A tryptophan, set in a helix among leucine, isoleucine and arginine side chains, was the most distinctive residue of the site on this target, a group II intron maturase-specific domain-containing protein from Pseudobutyrivibrio xylanivorans. The binder was a 67-residue minibinder with two helices joined by a loop. All structures, and all judgments of whether binding rose, fell or held steady, came from computation rather than measurement.

Target sequence: MKNNIDDINKWLYHRIRMCIWKQWKLPKTKKKYLIKLGIPEYYAHITANSRRGYWFVSGMGAVNRALSKERLINSGFYDLATAYQSVHVNY

Starting binder: MKKSESEVILEGLEKSLKTLEKAKDGESDFFSKIIGKEDSSIDNKDWKEVYEEYKKFIEEIKEELKE

Predicted complex (target, then binder):
């Protein structure tokens, strides 16, 4: 259960990033938001103009840094790693 | 109060499911917290797909706990 849950949590974050990546329809929109979220312009340009599929690009470093785990948690998604840790360190 | 590993995990999964539900319904602050609202409308179809897949997983976990 625990390793399978960790894999599903990673899948969920990747899938969420993919949804957001698709919502930024155009490369110039993608680049704009990556820069707004703290990605350097050169790296944002390369990522936003990638011809790879949505799943692949949403797993790239720029997208993961822009749509960080912390940002997703602050938006209301649960951090299963933190939940898992709390059951192992409560004495 | 002591929670089992399964109870803690299920609570977290259901919290994330609730957030996905709001996103698919277009009623969440989700986009404004991450990217701000733009001229483009939220594409609820893709969010609904993620919601349904994730909900099915949660239901399967609940079945395992019963069995």

The binder's first helix lay along target Gly76, Phe77, Tyr78 and Leu80, while its second covered the target helix bearing Trp11, Arg15 and Cys19. Each trial was compared with the parent, the best design up to that point.

The first trial, F31I with D43N, was predicted to roughly preserve affinity. Binder Phe31 had rested against target Gln23, which the smaller isoleucine only grazed. Asn43 in the binder loop moved against that glutamine, perhaps compensating. The starting design remained the parent.

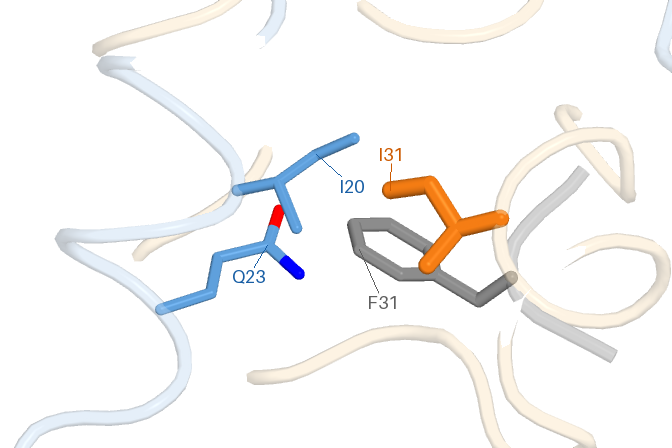
F31I is shown near target Ile20 and Gln23, with the old side chain gray, the new one orange and target residues blue. Only one of the repeated predictions is pictured each time, with dashes for its possible hydrogen bonds; the text counts only contacts that most of the models share.

Relative to the parent, E5Q, D43S and D46E seemed to leave modelled complex formation about the same. Binder Glu46 kept the aspartate's salt bridge to target Lys22 but lost the one to Arg15, while binder Ser43 gained a backbone hydrogen bond to target Gln23. Gln5 found no lasting partner.

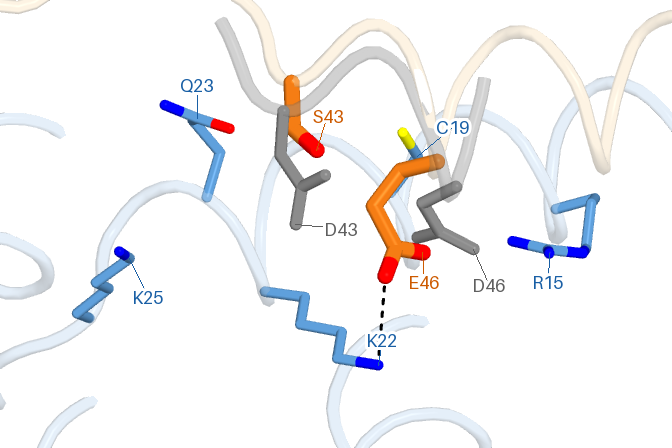
D46E and D43S are shown with target Arg15, Cys19, Lys22 and Gln23.

Introducing E5S and K15L left predicted affinity essentially unchanged. Binder Ser5 settled against target Val87, and Leu15 lay on target Tyr78 as the lysine had. A lysine's hydrocarbon stem can cover an aromatic ring much as leucine does.

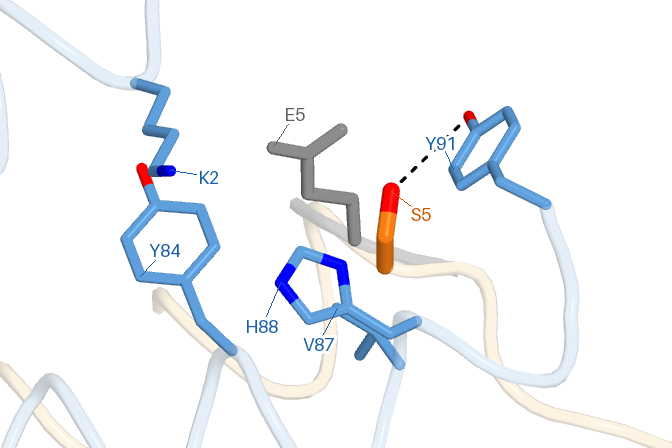
E5S is shown with target Tyr84, Val87 and His88.

The variant carrying K15S and E49D was computed to be about neutral. Binder Ser15 no longer reached target Tyr78, and the shorter Asp49 lost the salt bridge to target Arg15. Neither contact appeared essential in this parent.

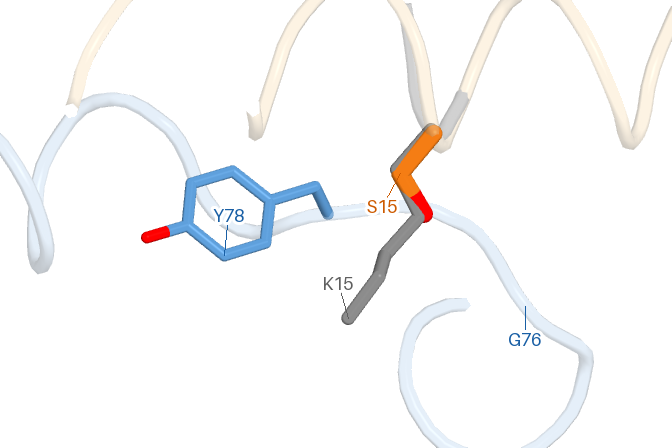
K15S is shown with target Gly76 and Tyr78.

Together, I35G, I42E and V50L had little effect on predicted complex formation. Binder Val50 had touched target Arg15 and Cys19, whereas leucine spread across Trp11, Leu12, Arg15 and Ile16. However, binder Asp46 and Glu49 lost their salt bridges to that arginine, and Gly35 gave up most of the contact with target Trp24 and Tyr33. Gains and losses may have cancelled.

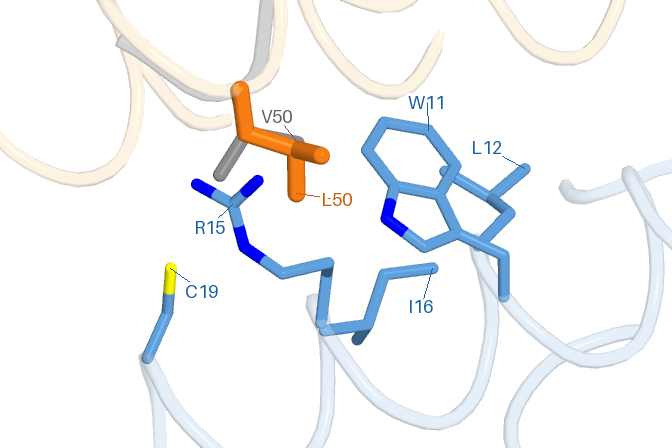
V50L is shown with target Trp11, Leu12, Arg15, Ile16 and Cys19.

Pairing I34V with V50L left expected affinity about where it was. Binder Leu50 again covered more nonpolar surface, and the same salt bridges disappeared. Val34, at the end of the binder's first helix, drew back from target Ser75. None of the substitutions so far was retained.

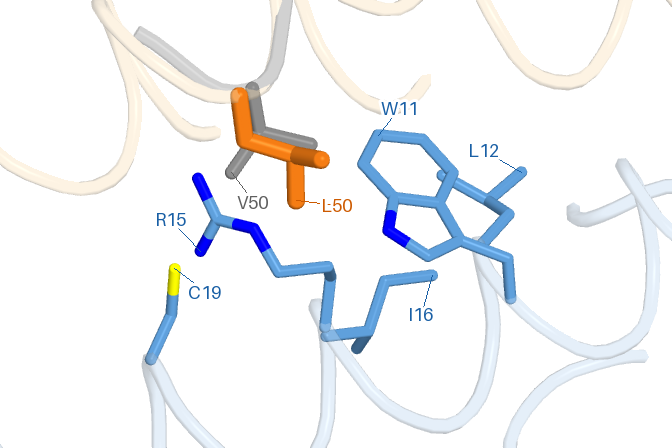
V50L is shown against the target helix from Trp11 to Cys19.

The combination of I35N, D43Y and Y54M was predicted to lower affinity. Binder Asn35 hydrogen-bonded to target Trp24 and Tyr33, and Tyr43 made little contact. Met54 kept the tyrosine's contact with target Leu12 but lost Ile8, and binder Asp46 parted from target Arg15. A flexible chain may have filled this nonpolar patch less well than a ring, and the variant was set aside.

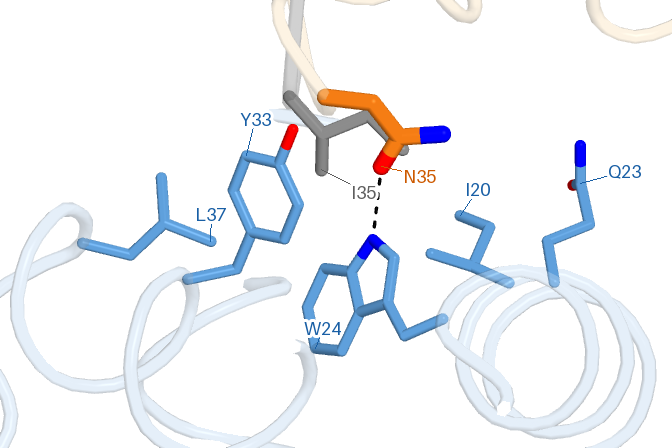
I35N is shown with target Ile20, Trp24 and Tyr33.

In the next trial, G26I and F31Y appeared to favor the modelled complex. Binder Gly26 had made no stable contact, but isoleucine reached target Ser75, Gly76 and Phe77. Tyr31 hydrogen-bonded to target Trp24, an interaction unavailable to the phenylalanine side chain. Either gain could have outweighed the loss of hydrogen bonds from binder Ser16 and Thr19 to the target backbone. This variant became the parent.

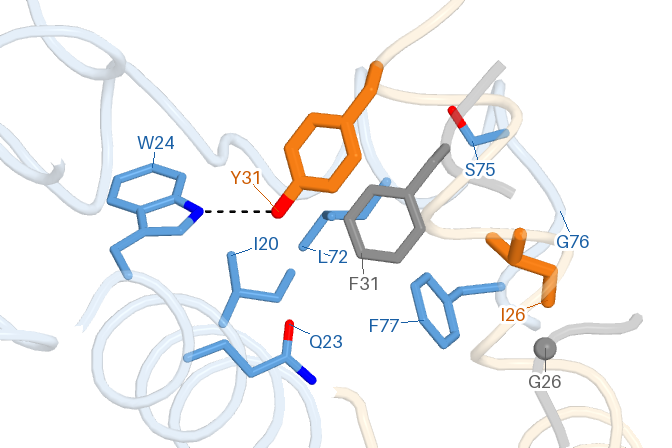
F31Y and G26I are shown with target Trp24, Ser75, Gly76 and Phe77, with the old binder superimposed on the new pose.

Introducing G12A, L13Y and I35G increased predicted affinity. Binder Tyr13 met target Ile8 and Leu80 as leucine had, Ala12 remained peripheral, and Gly35 shed contact with target Tyr33 and most of that with Lys36. These local changes did not explain the gain. Elsewhere, however, binder Asp29 and the backbone of Phe30 formed hydrogen bonds to target Ser75, suggesting a better seating of the first helix. All three substitutions were carried forward.

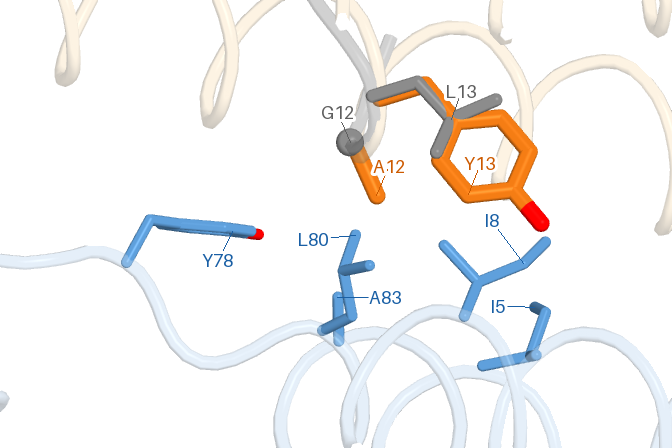
L13Y and G12A are shown with target Ile8, Tyr78, Leu80 and Ala83.

The variant with K24P, Y31F and E53D was computed to be affinity-lowering and was not kept. Binder Phe31 lay against target Trp24 but could not hydrogen-bond to it, while Asp53 retained the glutamate's contacts. Pro24 lay outside the interface, but proline tends to distort a helix, which might explain why the bonds to target Ser75 vanished.

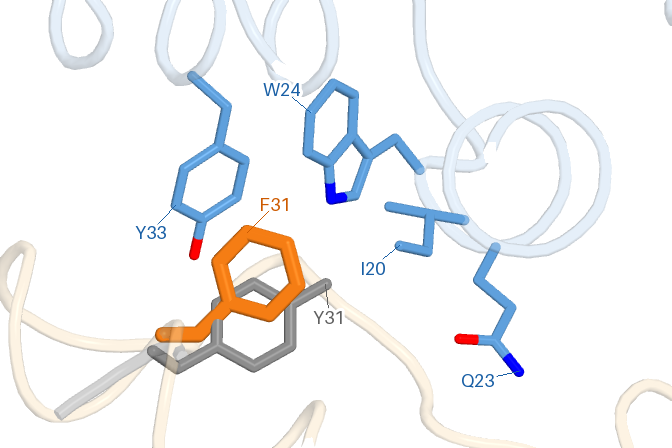
Y31F is shown with target Ile20, Trp24 and Tyr33.

Relative to the parent, E27P, D39E and V50L strongly disfavored predicted complex formation. Binder Pro27 lost the glutamate's hydrogen bond to target Gln23, and binder Thr19 and Ile26 lost contacts along the target's Ser75 to Tyr78 stretch. Glu39 gained a hydrogen bond to target Thr29, and Leu50 again reached target Trp11. Since V50L had been tolerated earlier, the proline within the helix was the likeliest cause. The parent stood.

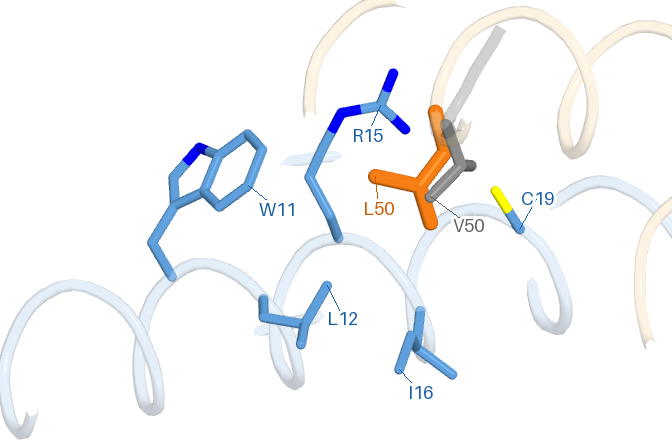
V50L is shown with target Trp11, Arg15, Ile16 and Cys19.

Combining V8I, E27A and E53D decreased expected affinity, so the parent was again retained. Binder Ile8 still touched target Val87, and Asp53 still met target Trp11 and Arg15. Ala27, however, could not bond to target Gln23. Although binder Tyr31 picked up that partner, the hydrogen bonds to target Ser75 were lost, a plausible source of the decline.

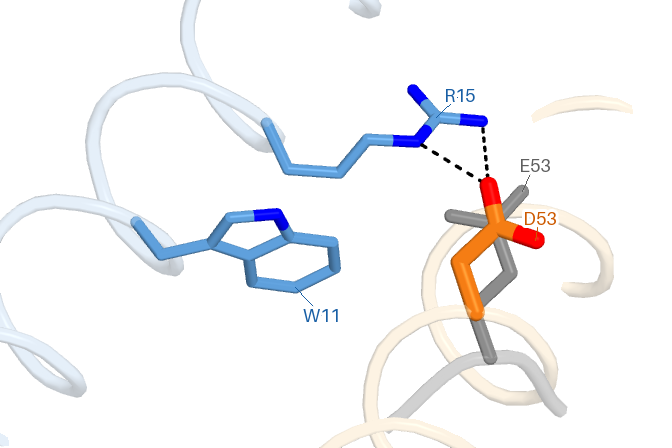
E53D is shown with target Trp11 and Arg15.

The pair E27Q and Y31G was predicted to weaken binding. Binder Gln27 rested on target Ile20 instead of bonding to Gln23, and Gly31 abandoned target Trp24 and Tyr33. The bonds to target Ser75 again disappeared. New polar contacts from binder Asp43 and Asp46 apparently did not make up the difference, and the variant was dropped.

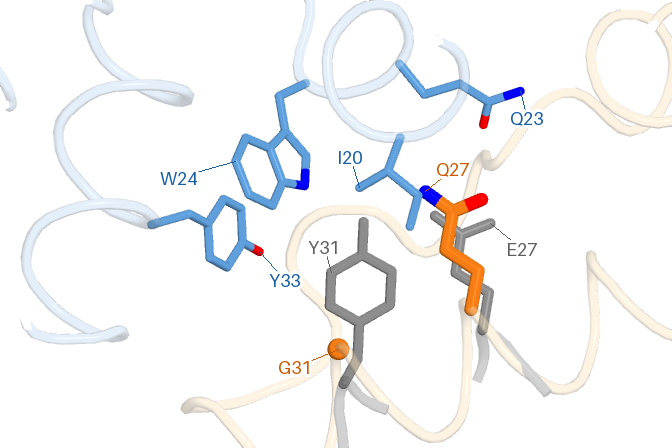
E27Q and Y31G are shown with target Ile20, Gln23, Trp24 and Tyr33.

The substitutions I9K, G36A and Y54F seemed to promote complex formation in the model. Binder Lys9 hydrogen-bonded to the backbone of target Asn3 and lay against Ile5, and binder Tyr13 also bonded to Asn3. Ala36 gave the loop a contact with target Lys36. Phe54 shifted from target Trp11 and Leu12 to Ile8 and Trp11, nonpolar surroundings that may have suited a ring without a hydroxyl. The individual contributions could not be separated, and all three entered the new parent.

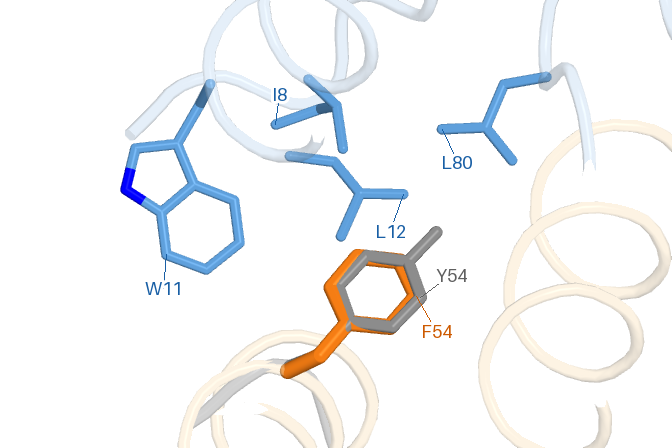
Y54F is shown with target Ile8, Trp11 and Leu12.

Introducing E27D, I34K and F57V sharply decreased predicted affinity. No reliable bound structure emerged, so only the parent's contacts offered clues. There, binder Glu27 had bonded to target Gln23, Ile34 had lain against target Tyr33 and Leu37, and Phe57 had covered target Ile8. A shorter acid, a charge on a nonpolar patch and a missing ring could each have hurt. The variant was discarded.

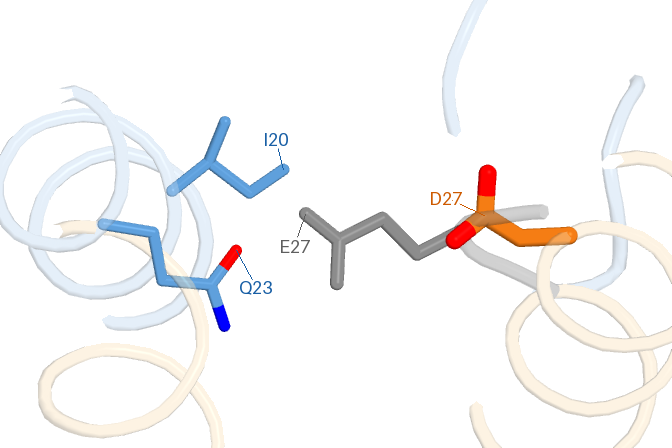
E27D is shown with target Ile20 and Gln23, with the variant superimposed on the earlier design's pose.

The variant with S16M and V50F was computed to enhance affinity. Binder Met16 kept the serine's contact with target Tyr78 and exchanged Leu80 for Leu12. Phe50 spanned target Trp11, Leu12, Arg15, Ile16 and Cys19. Binder Glu49 lost its salt bridge to that arginine, but Asp46 and Glu53 were paired with it. Leucine at position 50 had reached the same residues without a net gain in other combinations, so the larger ring, the methionine or both may have made the difference.

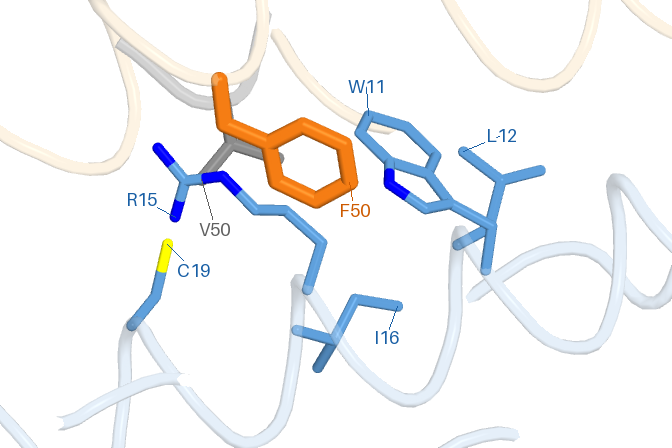
V50F is shown with target Trp11, Leu12, Arg15, Ile16 and Cys19.

This variant was the best overall, with a confidently modelled interface and far better predicted binding than the starting design. It carried I9K, G12A, L13Y, S16M, G26I, F31Y, I35G, G36A, V50F and Y54F.

Final binder: MKKSESEVKLEAYEKMLKTLEKAKDIESDFYSKIGAKEDSSIDNKDWKEFYEEFKKFIEEIKEELKE

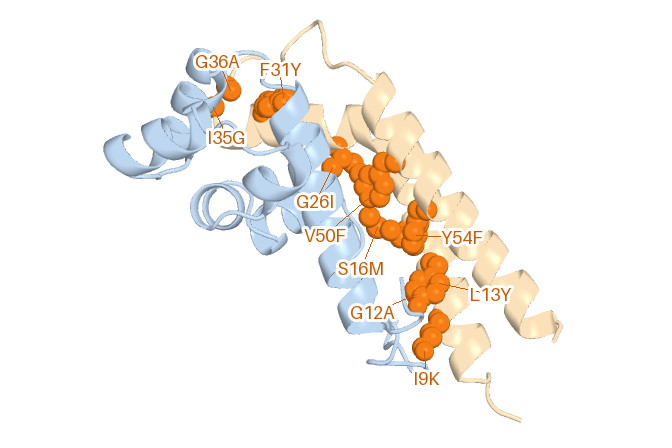
The whole final complex is shown with the target pale blue, the binder pale orange and the side chains that differ from the start as orange spheres.

Although no substitution was tested alone, the predictions favored large nonpolar side chains over target Ile8, Trp11, Leu12, Ile16 and Cys19, supplied by binder Met16, Trp47, Phe50, Phe54 and Phe57. They also favored binder Ile26 against target Phe77 and Ile34 against target Tyr33 and Leu37. Around these patches, the preferred design placed hydrogen-bonding groups from binder Lys9 and Tyr13 at target Asn3, Glu27 at Gln23, Tyr31 at Trp24, and Asp29 and the Phe30 backbone at Ser75, with the acids at binder positions 46 and 53 beside target Arg15. The predictions argued against proline in the first helix, replacing binder Glu27 or Tyr31, giving up the aromatic rings at binder positions 54 and 57, putting a charge at position 34, and any change that loosened the hold on target Ser75.